Refining a minibinder against a clostridial TIR domain

The target is a TIR domain-containing protein from an unclassified Clostridium, and the sequence used may cover just one of its domains. The site lies mainly along a helix and the loop before it, where exposed hydrophobic side chains sit among polar and charged ones. The binder is an 86-residue miniprotein that meets this surface with two helices.

Target sequence: MIDIFLSYSSYDKFNINIMDDNLSPLSSKYNIWYYDQNSKITMEEVLEKLNYTDLFILVVSNYSLNSKYVQKEIDHAIQLTKEGQIRGLYSILIDKSIDISSDDRLPNYLKEKIFSVNSSVEISKIIEWIARDY

Starting binder: NRTKEEILDLIAELFKQFFAKLDQNVKKALKELGAGEDVDDITDEIVGPLIDEAFKIFNEFKKMPVDKLQKVYEILAILVDAFVSQ

All structures and outcomes here are computational predictions, and none has been confirmed by experiment.

At the start, the binder's first helix lays L8 against target I18, A12 and F15 against target F14, and F19 and D23 against target Y11. Its K16 reaches target Y11, D12, N15 and Y63, while its D9 hydrogen-bonds to target S120. The second helix covers the target's Y11 to I18 stretch with I51, F55 and F58, flanked by salt bridges from binder D52 to target K13 and from binder K62 to target D21. Each mutant is compared with the parent, meaning the best design so far, and substitutions always refer to the binder.

The F15A and F58M mutant ranks worse than the starting design. Both new side chains keep their partners, A15 on target F14 and M58 on target F14 and I18. Other binder residues rearrange around target F14, with F19 and I51 gaining contact and F55 losing it. Removing both aromatic rings probably leaves this hydrophobic patch less snugly covered, though either substitution could be responsible.

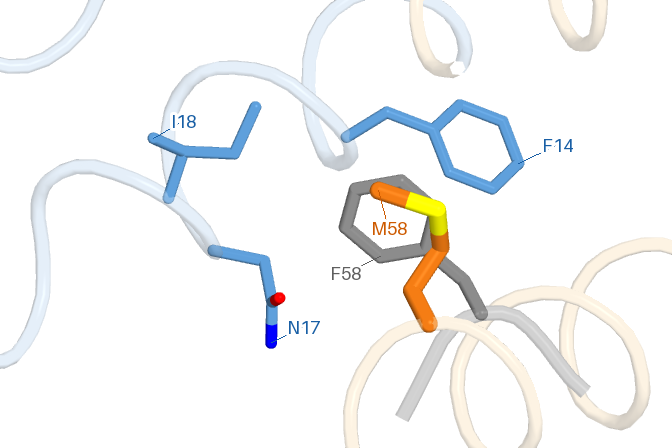
F58M is shown with the old side chain in gray, the new one in orange, and target F14, N17 and I18 in blue. Only one of the repeated predictions is pictured each time, with dashes for its possible hydrogen bonds; the text follows the consensus of the predictions, so the two can differ.

Combining D41Y with F58Y is predicted to be very damaging. In the second helix, D41 has no lasting partner, and its replacement only grazes target K40. Binder Y58 meets target F14 and I18 just as the phenylalanine does. A hydroxyl may be awkward on that greasy surface, but the contacts do not account for so large a drop.

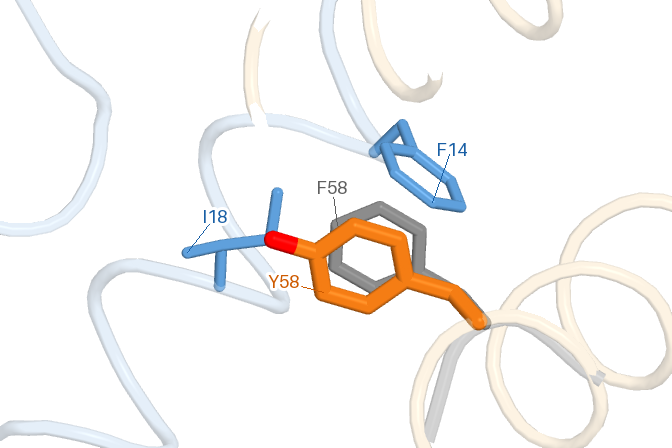
F58Y is shown beside target F14 and I18, with the old binder laid onto the new pose.

With E13S and F58Y, predicted binding is weaker. The first-helix serine gives up a faint contact with target Y63, and binder Y58 again lies against target F14 and I18. Binder D52 gains a hydrogen bond to target N38, but D9 loses its bonds to target S120 and E5 leaves target V121. Both mutants carrying F58Y fall behind, which casts suspicion on the tyrosine without isolating it.

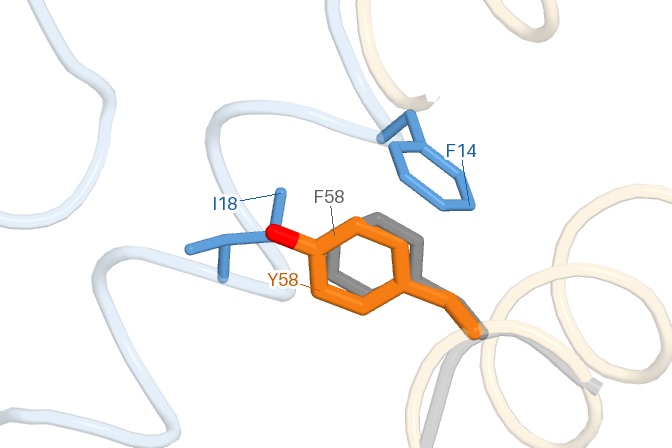
F58Y is shown near target F14 and I18, with the old binder superimposed on the new pose.

K16W, in the first helix, ranks far worse. The parent's lysine forms a salt bridge with target D12, hydrogen-bonds to target N15 and rests its long chain against target Y11 and Y63. Tryptophan still hydrogen-bonds to target D12 and touches Y63 and D95, but the salt bridge and the bond to N15 are gone. This spot appears to need a positive charge on a flexible stalk.

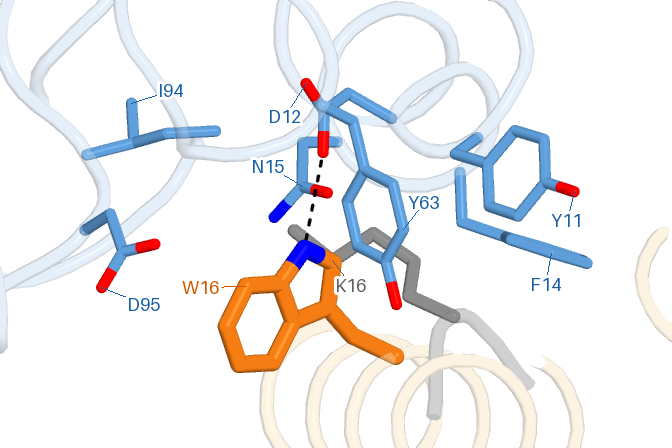
K16W is shown among target Y11, D12, F14, N15, Y63, I94 and D95.

Together, L8V and N59Y are expected to reduce affinity. Binder V8 still reaches target I18, and Y59, in the second helix, only brushes target N17, as the asparagine does. Amid other rearrangements, binder A12 loses target F14 and binder K16 loses target Y11. The shorter valine, which also suits helices less well, may seat the first helix poorly, but its share of the loss is unknown.

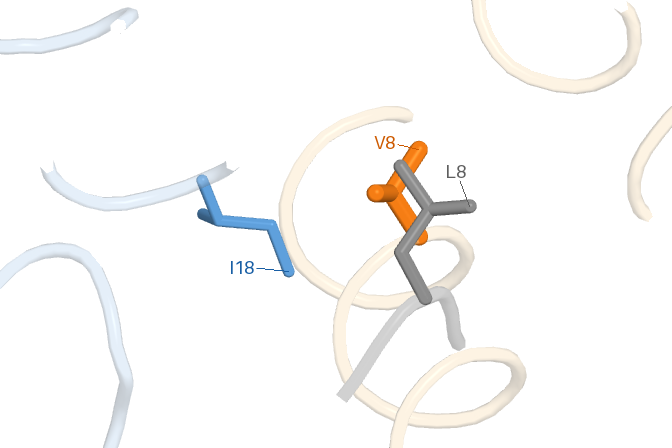
L8V is shown next to target I18.

For K16V, predicted binding is much weaker. The complex can no longer be modelled reliably, so there are no new contacts to read. Valine has neither the length nor the charge to engage target D12 and N15. With both a large and a small uncharged replacement faring badly, the lysine's own chemistry seems to be what matters.

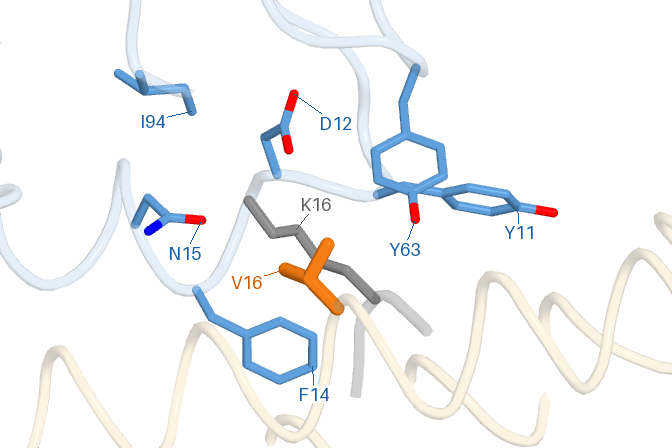
K16V is shown with target Y11, D12, F14, N15, Y63 and I94.

D40W with K62H, both in the second helix, ranks far below the parent. Binder W40 exchanges a glancing contact with target K68 for one with target N66. Binder H62 hydrogen-bonds to target D21 but lacks the lysine's salt bridge and its bond to target N17. The binder settles differently, loosening its first helix from target F14, S120 and V121. Either the lost charge or the added bulk could drive that movement.

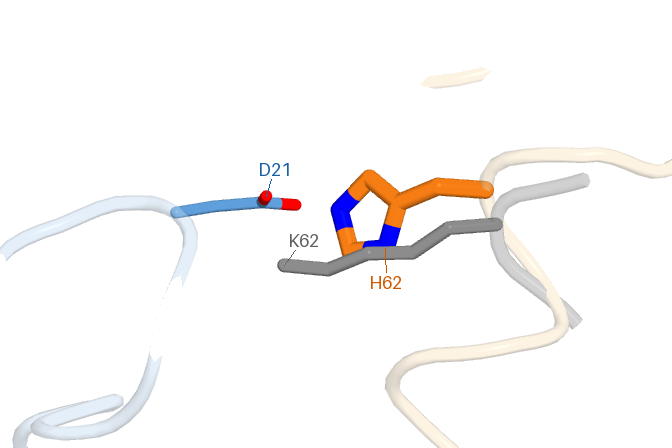
K62H is shown beside target D21, with the old binder laid onto the new pose.

G48L with N59S is predicted to be advantageous, and this mutant becomes the parent. Both positions are in the second helix. Where glycine offers nothing to the target, leucine lightly touches target S10, Y11 and Q37, while the serine gives up a faint contact with target N17. Binder I51 now also meets target F14. These changes are modest, so part of the benefit may come from leucine steadying the helix, although the serine could contribute too.

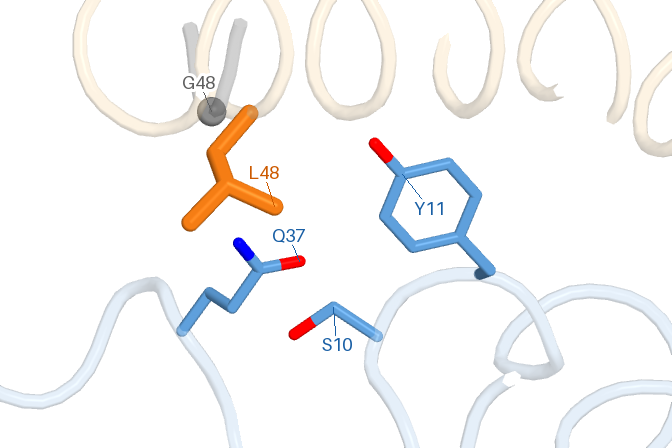
G48L is shown near target S10, Y11 and Q37.

The pairing of D23V and K62S is expected to reduce affinity sharply. Valine cannot keep the hydrogen bond from binder position 23 to target Y11. Binder S62 hydrogen-bonds to target D21, but the salt bridge and the bond to target N17 disappear. The binder moves, and its first helix slips from target I18, S119 and V121. This echoes the mutant containing K62H and suggests that the lysine helps hold the binder in place, though neither mutant tests it alone.

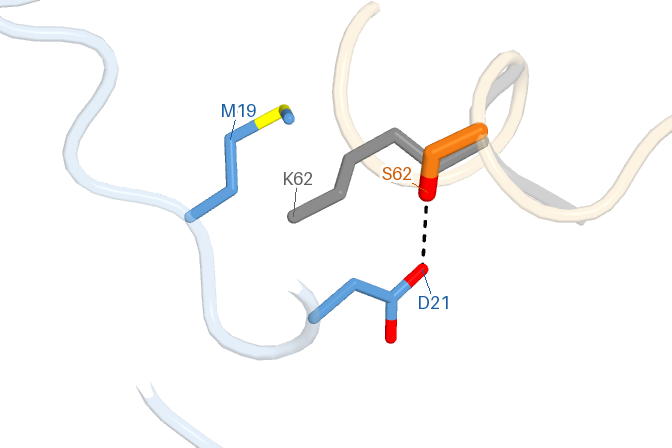
K62S is shown with target M19 and D21, the old binder superimposed on the new pose.

F19L and V47A together are tolerated, ranking about level with the parent, which is kept. Binder L19 holds on to target Y11 and adds target F14, whereas A47, in the second helix, retreats to the fringe of Y11. Binder K16 and A20 lose some contact with target Y63. Gains and losses may cancel, and position 19 seems able to do its hydrophobic job without a ring.

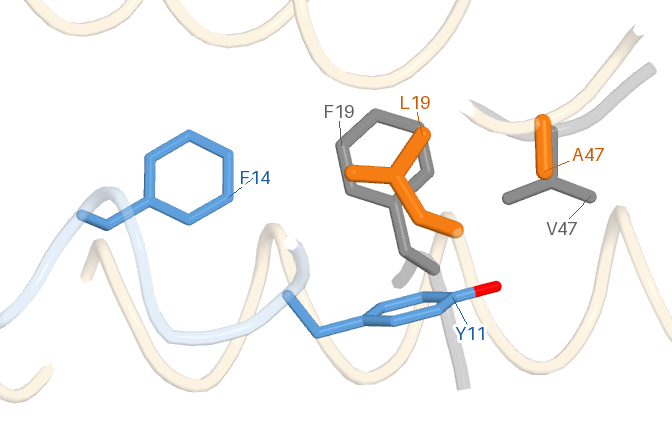
F19L and V47A are shown beside target Y11 and F14.

D23P is predicted to be severely damaging. Proline forfeits the hydrogen bond to target Y11 and, lacking a backbone NH, probably distorts the first helix as well. Distant contacts also go, including that of binder D9 with target S119 and the parent's salt bridge from binder D41 to target K68. The lost bond and the backbone strain cannot be separated here.

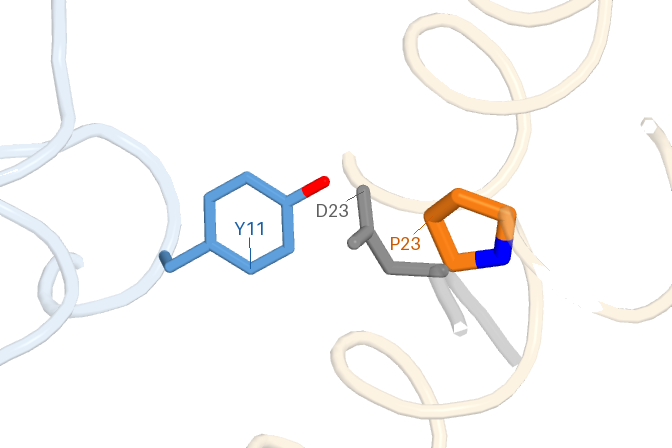
D23P is shown next to target Y11.

F55Y ranks better and is carried forward. This second-helix ring stays against target K13 and N17 but lets go of target F14, which binder F19 now reaches. Binder F58 also gains contact with target N17, and binder S59 hydrogen-bonds to it. A more polar side chain plausibly suits a position between a lysine and an asparagine, although the hydroxyl itself shows no hydrogen bond to the target.

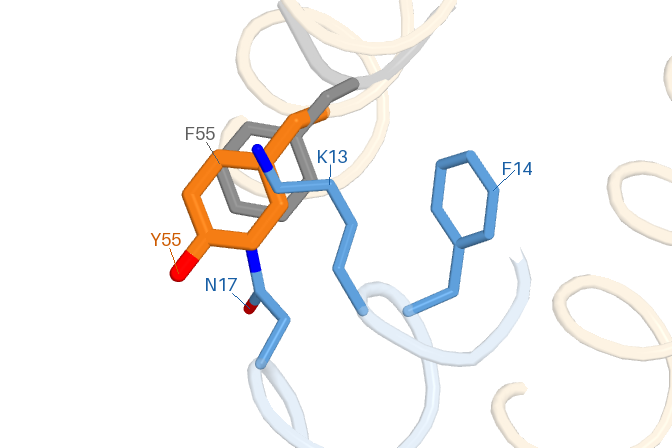
F55Y is shown with target K13, F14 and N17.

With A54G and Y55N, predicted binding is stronger, and the mutant takes over as parent. Binder G54 keeps only a trace of the alanine's contact with target F14. Binder N55 stays against target K13, regains F14 and hydrogen-bonds directly to target N17. Position 55 evidently needs no aromatic ring. The pairing of amides is a plausible source of the gain, but the room left by glycine may also help.

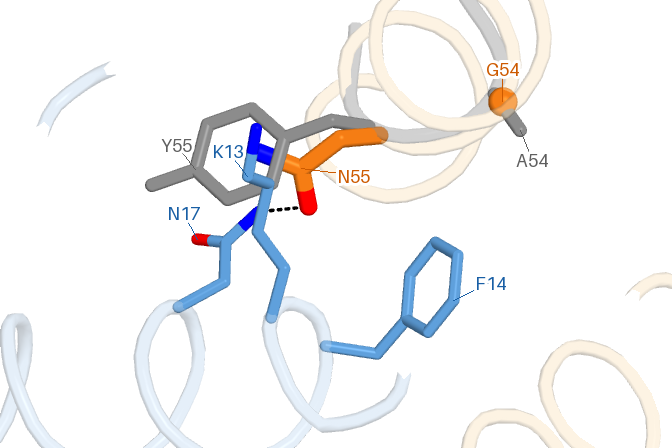
Y55N and A54G are shown beside target K13, F14 and N17.

A20G leaves the ranking essentially unchanged and is not kept. The first-helix alanine rests against target Y63, whereas glycine only skims target Y11 and Y63. That methyl group apparently adds little.

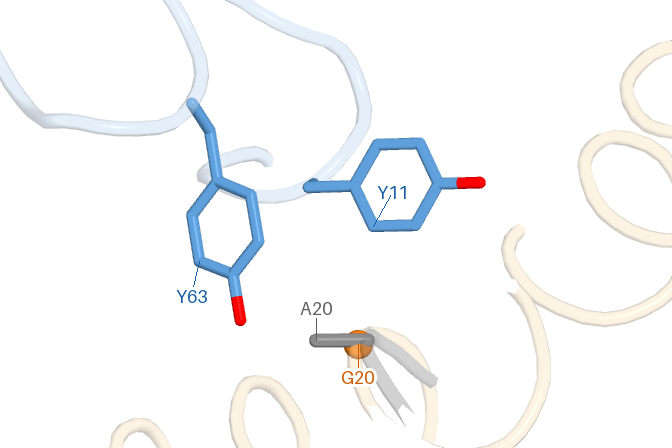
A20G is shown near target Y11 and Y63.

The D23N and D41E mutant is predicted to be tolerated, with no clear gain, so the parent stays. Binder N23 preserves both the hydrogen bond and the close contact with target Y11. Since valine and proline lose that bond in mutants that fare badly, hydrogen bonding seems to matter more here than charge. Binder E41 drops the salt bridge to target K68 at no evident cost.

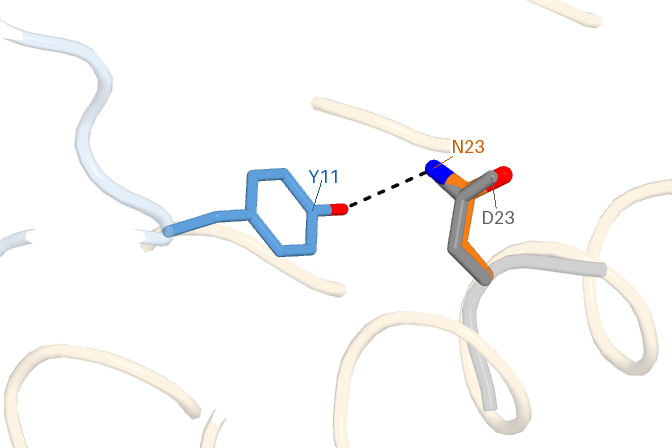
D23N is shown beside target Y11.

Q17N with I51V ranks about the same as the parent and is set aside. At binder position 17, in the first helix, either amide makes only fleeting contact with target Y63. Binder V51 loses target S10 but retains Y11 and F14, suggesting that those aromatic contacts are the useful part.

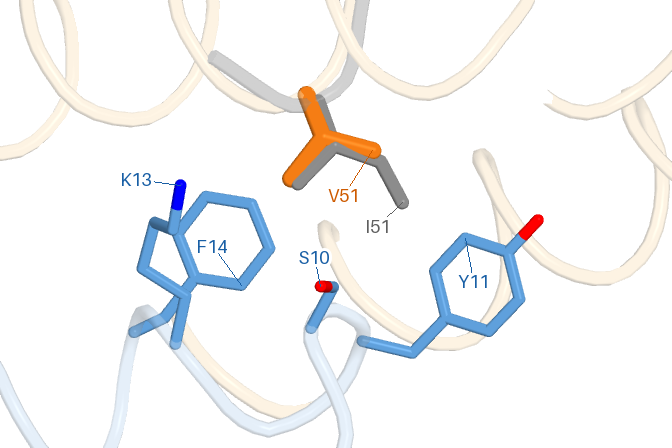
I51V is shown among target S10, Y11, K13 and F14.

The best design overall carries G48L, A54G, F55N (reached through tyrosine) and N59S. It ranks far better than the start, and its interface is predicted with confidence.

Final binder: NRTKEEILDLIAELFKQFFAKLDQNVKKALKELGAGEDVDDITDEIVLPLIDEGNKIFSEFKKMPVDKLQKVYEILAILVDAFVSQ

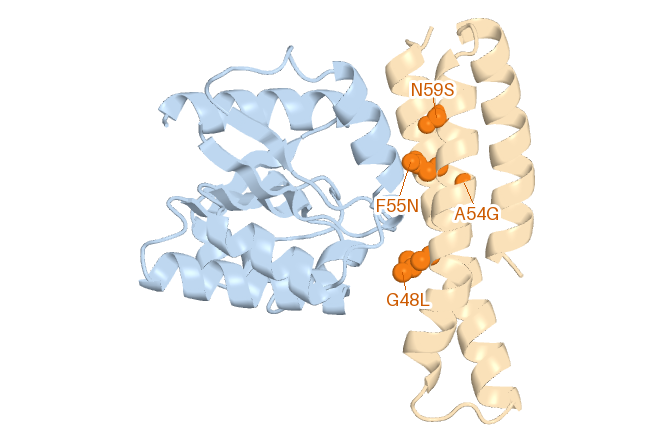
The final complex is shown with the target in pale blue, the binder in pale orange, and side chains that differ from the start as orange spheres.

The predictions favor a binder that covers target Y11, F14 and I18 with hydrophobic side chains and surrounds them with matched polar groups. Binder L8, F15, F19, I51 and F58 supply much of that cover, with some freedom of size at 19 and 51. The clearest requirement is binder K16, facing target D12 and N15. Binder K62, facing target D21 and N17, also looks worth keeping, as do D9 at target S120 and D52 at target K13. Target Y11 favors a hydrogen-bonding aspartate or asparagine at binder position 23, and target N17 is well served by small polar residues at 55 and 59. Leucine at binder position 48, near target Q37, belongs to the favored combination. The changes to avoid are uncharged replacements for binder K16, proline at 23 and, on the evidence of paired substitutions only, loss of K62, valine at 23, or tyrosine at 58.